An isoleucine in a loop of the target, SH3 domain-binding glutamic acid-rich-like protein from Panheteroptera, puts a greasy side chain just ahead of a small, polar serine-glycine-asparagine stretch. The starting design, a helical minibinder of 81 residues, lays its second and third helices around this loop. All structures and changes in binding here come from a computational model that assesses predicted interfaces, and none is measured.

Target sequence: MVIKVYTSGISGNKEVKKRQQRIMMILESKGIAYEAIDITEPGNEDDKQFMQDHAKPKEGAKHPLPPQIFNELDYCGDYEGFDVANENDELEIFLKMPLPPAPPAPVVNGKVPEPEPEVNFGKITVHRELKFRLEN

Starting binder: SPEEKLIEENKKYVEEVMENLREVRDNVKKISKKRKRKILYELQEVYDDLDEIREESPVLADLVDEAEELANDVEIELIFN

That isoleucine is the target's Ile10. From the binder's second helix, Leu40 and Tyr41 rest against it and Gln44 hydrogen-bonds to its backbone. Arg37 reaches the target's Thr40, Glu41 and Pro42, Tyr47 covers Gly12 and Asn13, and Asp51 pairs with Lys14. From the third helix, Asn72 and Glu75 hydrogen-bond to the polar stretch, Ile76 meets Leu65, and Ile79 meets Thr40 and Lys48. The binder's Phe80 sits among the target's Ile39, Met51, Gln52, His63 and Leu65. Each round mutates the best design so far and is compared with it.

Round 1 makes Lys11→Arg and Ile53→Ser, and computed binding goes up. Neither binder position holds a steady contact with the target, before or after, so direct contacts do not explain the gain. The binder does settle differently, which suggests an indirect effect that cannot be assigned to either mutation alone. Both are carried forward.

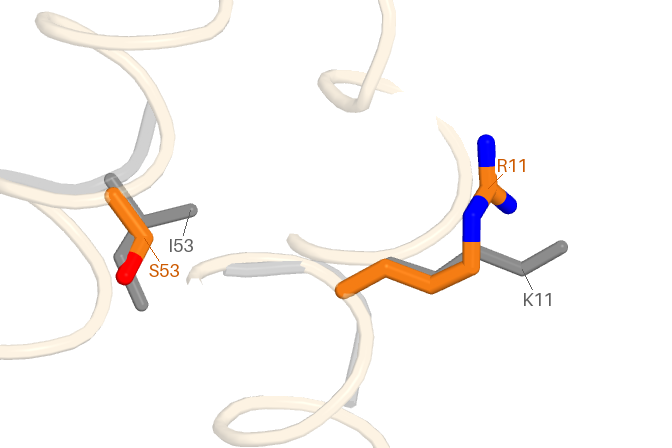
Lys11→Arg and Ile53→Ser, with old side chains gray and new ones orange; target residues, blue in these close-ups, are too distant to appear here. The close-ups each come from a single predicted structure, whose polar contacts are dashed; the text counts only contacts that most of the models share.

Round 2 pairs Lys33→Trp with Phe80→Tyr, and the variant is predicted to bind far more weakly. The model finds no reliable placement for it. Lys33 had no lasting contact, whereas Phe80 was nestled against the target's Met51, Gln52, His63 and Leu65. An added hydroxyl may fit poorly there, though the bulky tryptophan could also contribute.

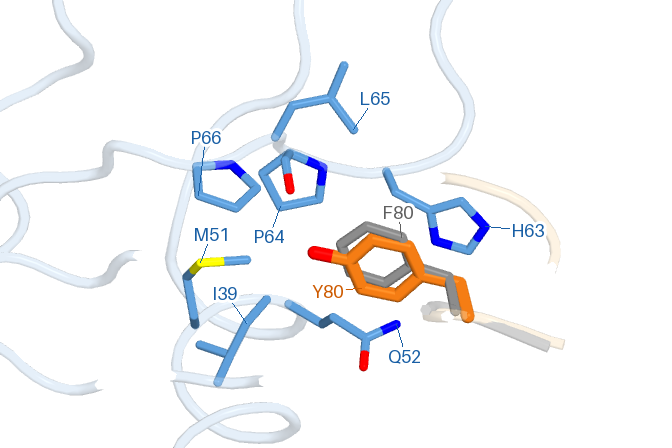
Phe80→Tyr, laid onto the earlier pose, among the target's Ile39, Met51, Gln52, His63 and Leu65.

With Glu75→Lys in round 3, computed binding drops sharply, and the binder's position is again uncertain. Glu75 lay against the target's Ser11 and hydrogen-bonded to both that residue and the backbone of Gly12. A carboxylate can accept hydrogen bonds from a hydroxyl and a backbone amide. Lysine's side chain can only donate them, which probably leaves it mismatched to this loop.

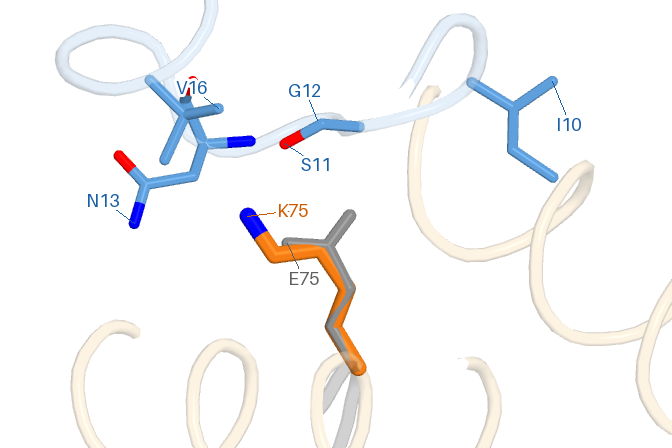
Glu75→Lys, laid onto the earlier pose, beside the target's Ser11, Gly12 and Asn13.

Round 4 tries Phe80→Leu, for a large fall in computed binding. Leucine still reaches the target's Gln52 and His63 but loses Met51 and Leu65, and a new contact from the binder's Ile79 to the target's Ile39 does not compensate. Being hydrophobic is apparently not enough, and the pocket seems to need the reach and flat face of the ring.

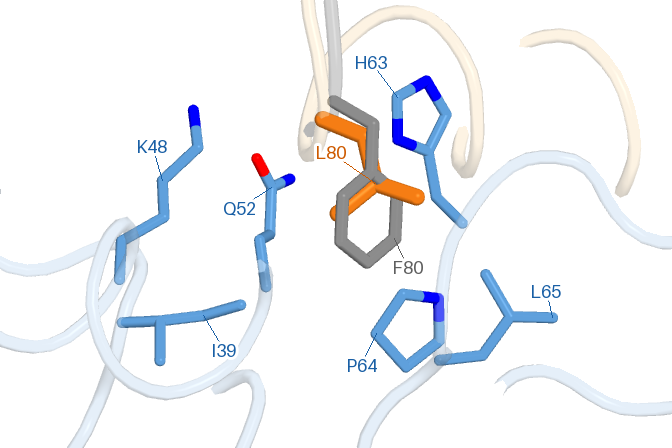
Phe80→Leu with the target's Ile39, Gln52, His63 and Leu65.

Arg37→Glu, in round 5, is predicted to bind much more weakly. Arginine hydrogen-bonded to the backbone of the target's Thr40, formed a salt bridge with Glu41 and lay against Pro42. Glutamate keeps only a glancing contact with Pro42. It cannot donate to a backbone carbonyl, and its negative charge is likely unwelcome near Glu41.

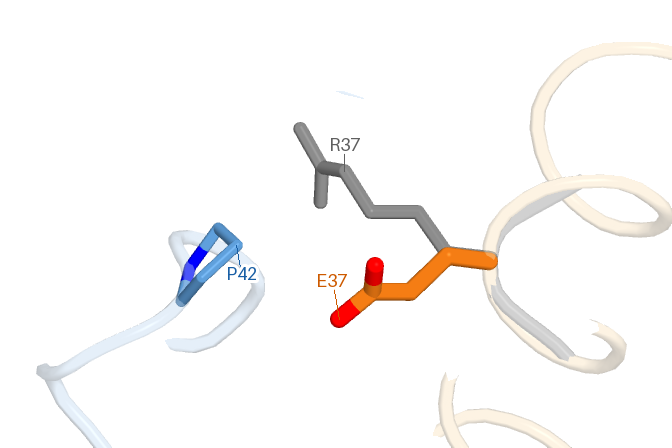
Arg37→Glu beside the target's Pro42.

Round 6 combines Arg37→Tyr and Tyr47→Thr, and computed binding goes down. Tyr37 keeps the contact with the target's Pro42 but neither of arginine's polar links. The short Thr47 only grazes Gly12 and no longer reaches Asn13. Elsewhere the binder's Gln44 and Asn72 lose their hydrogen bonds to the loop, although Asn72 now leans on Asn13 and the binder's Val17 picks up Leu130. Either mutation could account for the decline.

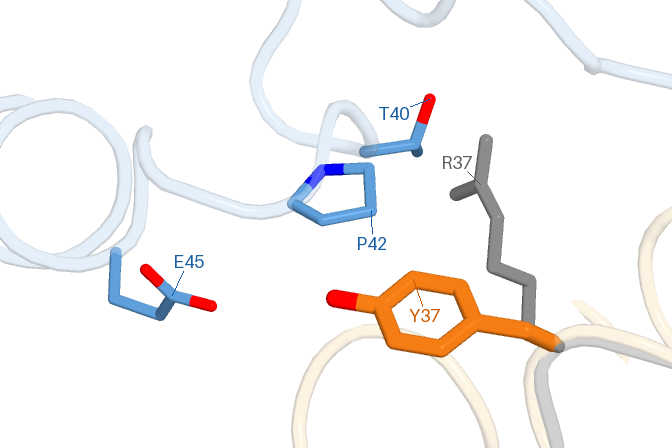
Arg37→Tyr near the target's Thr40, Pro42 and Glu45.

In round 7, Ile79→Ala sends computed binding steeply down. No dependable arrangement of the complex emerges. Ile79 rested its side chain on the target's Thr40 while its backbone hydrogen-bonded to Lys48. Alanine has the same backbone groups, so the missing bulk is the likelier cause, perhaps because it holds the end of the third helix in place.

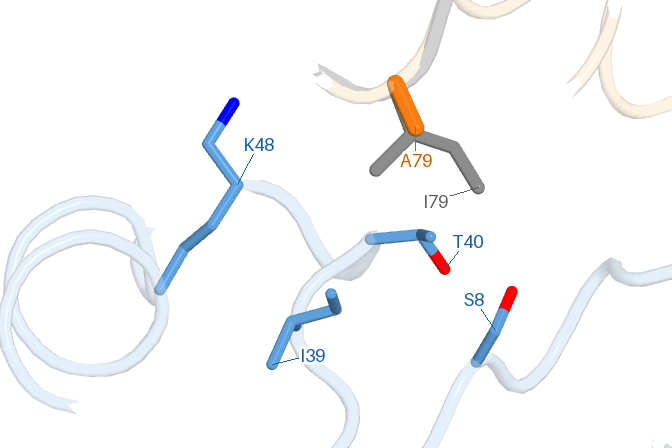
Ile79→Ala, laid onto the earlier pose, with the target's Ser8, Ile39, Thr40 and Lys48.

Round 8 makes Tyr41→Ile, and computed binding stays about level. Isoleucine lies against the target's Ile10 as tyrosine did, so this contact seems to need neither a ring nor a hydroxyl. A salt bridge between the binder's Asp48 and the target's Lys14 disappears with little net effect. The best design so far keeps Tyr41.

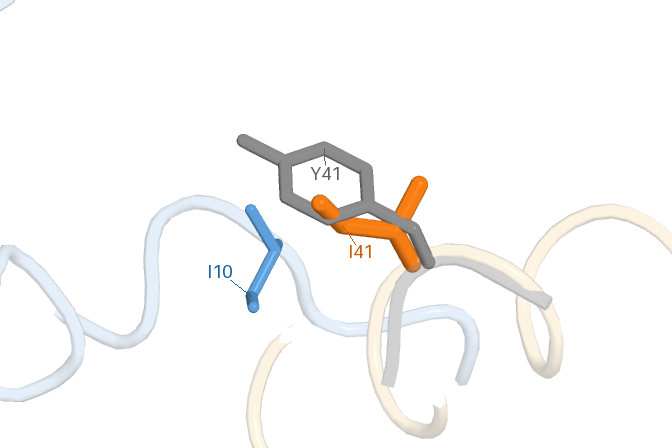
Tyr41→Ile against the target's Ile10.

Round 9 brings Lys33→Arg and Arg37→Trp, and the variant is predicted to bind more weakly. Arg33 gains a salt bridge with the target's Glu45, and Trp37 spreads over Ile10 and Pro42. However, the links to Thr40 and Glu41 are gone, the binder moves, and its Gln44 lets go of the Ile10 backbone. The new contacts apparently do not repay those losses.

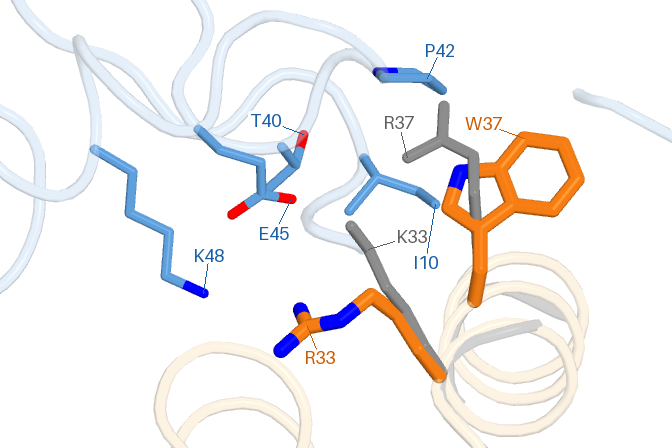
Lys33→Arg and Arg37→Trp with the target's Ile10, Thr40, Pro42 and Glu45.

For Leu40→Gly in round 10, computed binding goes down a long way. Leucine pressed against the target's Ile10, which glycine hardly reaches. The binder's Ile79 now touches Ile10, and its Gln44 moves its hydrogen bond from the backbone of Ile10 to that of Gly9. Lost hydrophobic cover is a plausible cause, and glycine may also loosen the helix.

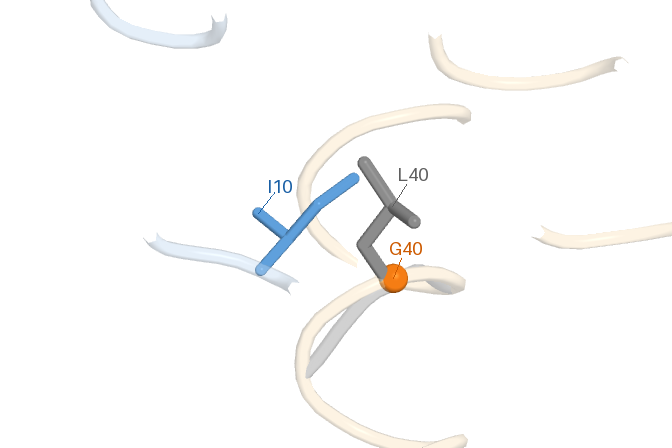
Leu40→Gly beside the target's Ile10.

Round 11, with Tyr41→Phe and Ile76→Asp, leaves computed binding essentially unchanged. Phe41 keeps the contact with the target's Ile10, and Asp76 still touches Leu65 despite its charge. Around the target's Lys14, the binder's Glu68 forms a salt bridge as that of Asp48 is lost, and Arg54 brings a like charge close. Asn72 also settles against the target's Asn13. These changes may offset one another, and neither mutation is kept.

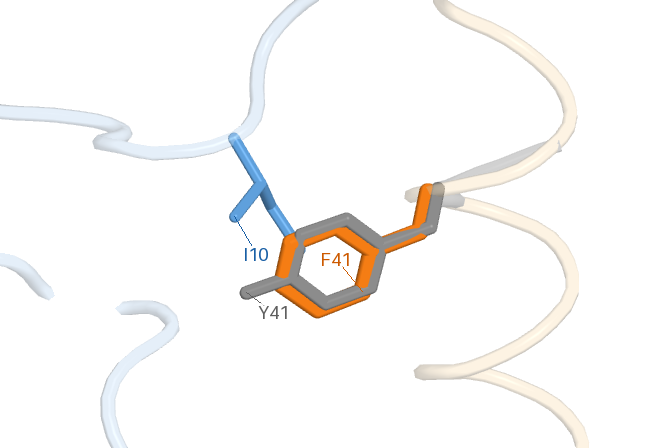
Tyr41→Phe against the target's Ile10.

Round 12 introduces Gln44→Glu and Phe80→His, and far weaker binding is predicted. The model cannot place this binder with any certainty. Gln44 lay on the target's Ile10 and Gly12 and hydrogen-bonded to the Ile10 backbone, and glutamate lacks its donor amide. Histidine offers a smaller, more polar ring to the pocket by Met51 and Leu65. The two effects cannot be separated.

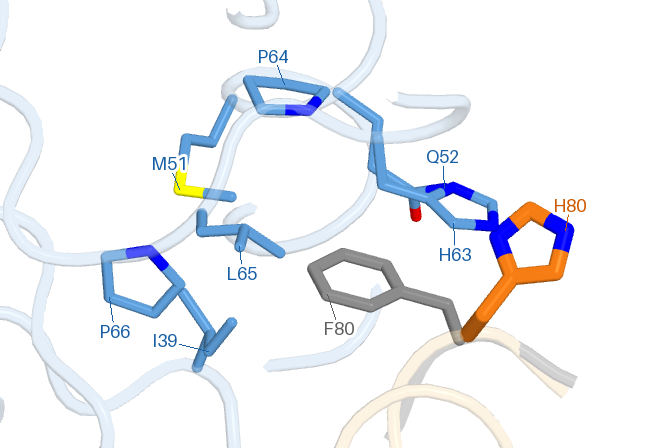
Phe80→His, laid onto the earlier pose, among the target's Ile39, Met51, Gln52, His63 and Leu65.

When round 13 joins Lys33→Glu to Phe80→Tyr, computed binding falls heavily. Position 33 remains without a stable contact. In a repositioned binder, Tyr80 hydrogen-bonds to the backbone of the target's Pro64 and keeps Gln52 and His63, but gives up Met51 and Leu65, as leucine did. Both tyrosine variants fare badly, which points toward the hydroxyl, although each also carries a mutation at position 33.

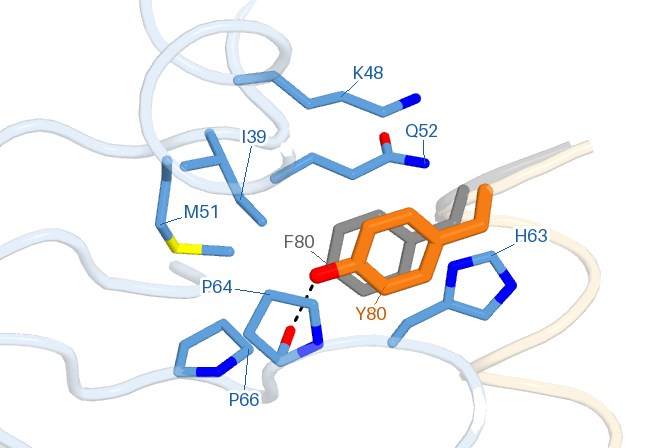
Phe80→Tyr with the target's Met51, Gln52, His63 and Pro64.

Round 14 makes Arg37→Met and Gln44→Gly, and the variant is predicted to bind much more weakly. Its docking is too uncertain to read contacts from. Methionine is long but lacks the charge and donor groups that arginine offered the target's Thr40 and Glu41, while glycine removes the side chain that lay over Ile10 and Gly12. Both losses may matter.

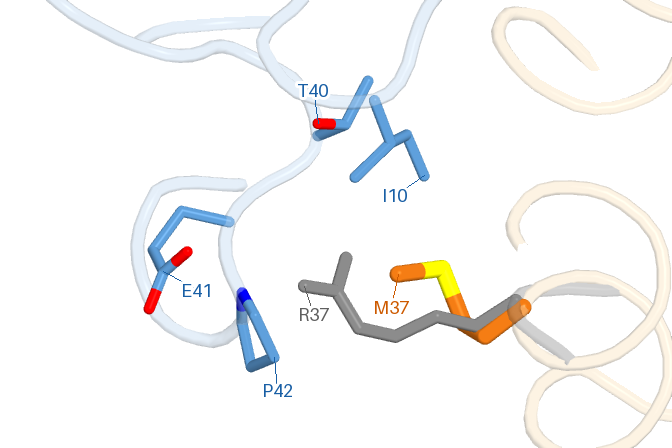
Arg37→Met, laid onto the earlier pose, near the target's Ile10, Thr40, Glu41 and Pro42.

With Tyr47→Met in round 15, the design is predicted to bind more tightly. Methionine stays on the target's Gly12 and releases Asn13, against which the binder's Asn72 now rests. The binder's Gln44 gives up its bond to the Ile10 backbone, gaining a hydrogen bond to Lys17 and a contact with Ser11. A slimmer, flexible side chain may let its neighbors fit the loop better. Met47 joins the best design so far.

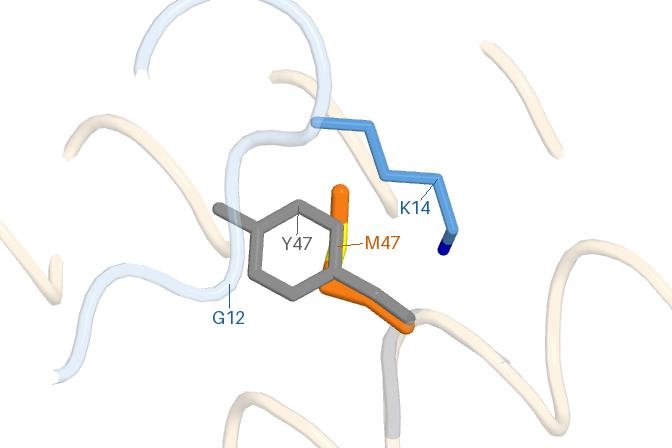
Tyr47→Met beside the target's Gly12 and Lys14.

Round 16 tests Arg37→Tyr alone, and computed binding goes down. Tyrosine retains the target's Pro42 but loses Ile10, the Thr40 hydrogen bond and the Glu41 salt bridge. The binder also shifts, and its Gln44 comes away from Ser11. This mutation is therefore costly by itself, consistent with arginine's polar tip being what these target residues favor.

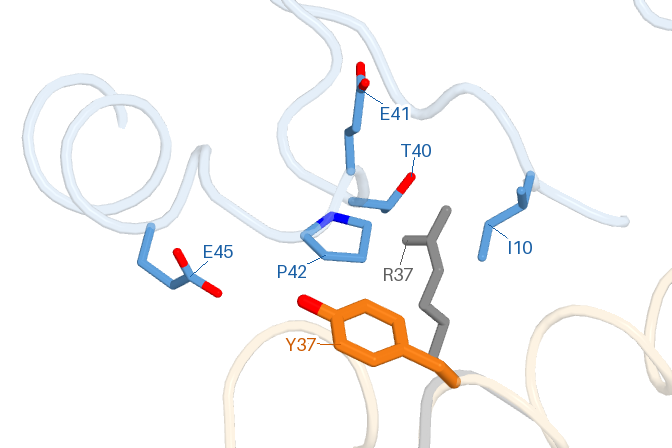
Arg37→Tyr with the target's Ile10, Thr40, Glu41, Pro42 and Glu45.

Round 17 combines Asn20→Ile and Ile76→Lys, and computed binding drops markedly. In the first helix, Asn20 touched the target's Phe132, and isoleucine adds Leu130 and Arg133. Lys76 still meets Leu65, so these contacts do not explain the fall. Since aspartate was tolerated at position 76 in round 11, positive charge there may be the problem, but Ile20 cannot be ruled out.

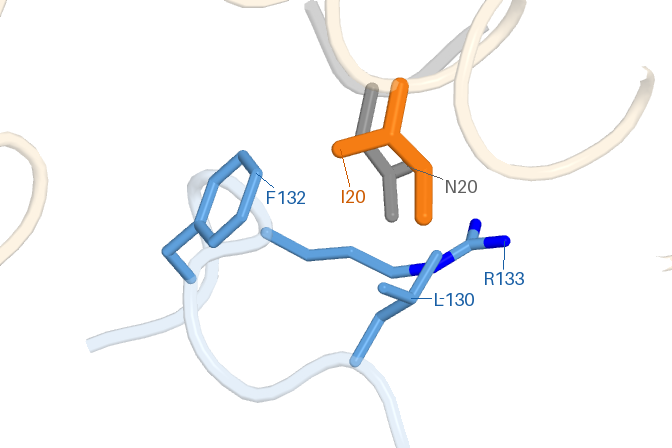
Asn20→Ile with the target's Leu130, Phe132 and Arg133.

The best design overall comes from round 15 and carries Lys11→Arg, Ile53→Ser and Tyr47→Met. It is predicted to bind far more tightly than the starting design, with a confidently modelled interface.

Final binder: SPEEKLIEENRKYVEEVMENLREVRDNVKKISKKRKRKILYELQEVMDDLDESREESPVLADLVDEAEELANDVEIELIFN

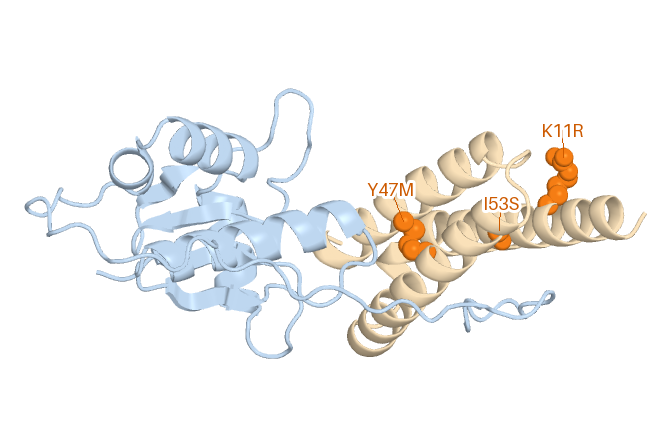
The final complex, with the target pale blue, the binder pale orange and side chains that differ from the start shown as orange spheres.

For this target, the predictions favor a binder that surrounds the Ile10 loop and holds on to either side of it. Single mutations give the clearest support for five binder positions. Position 37 wants arginine for the target's Thr40 backbone and Glu41, and position 40 wants hydrophobic bulk against Ile10. Position 75 wants a hydrogen-bond acceptor such as glutamate for Ser11 and Gly12. Position 79 wants a substantial side chain such as isoleucine on Thr40, and position 80 wants phenylalanine, reaching both Met51 and Leu65.

Methionine is favored over tyrosine at binder position 47, while position 41 accepts tyrosine, phenylalanine or isoleucine. Gln44 looks worth keeping, though it is only ever mutated in pairs. The final model also has the binder's Asp48 and Asp51 paired with the target's Lys14, and its Asn20, Val24, Ile31, Arg35 and Ile39 along the target's Phe132 to Leu134, but their individual worth is not established.

The predictions disfavor reversing the charge at binder positions 37 or 75, trading Arg37 for an aromatic ring, and stripping down the side chains at 40 or 79. Leucine at 80 is disfavored too, as are, less certainly, polar rings there and the pairing of Ile20 with Lys76. Here an added contact does not by itself raise computed binding, particularly when it comes at the cost of these anchors.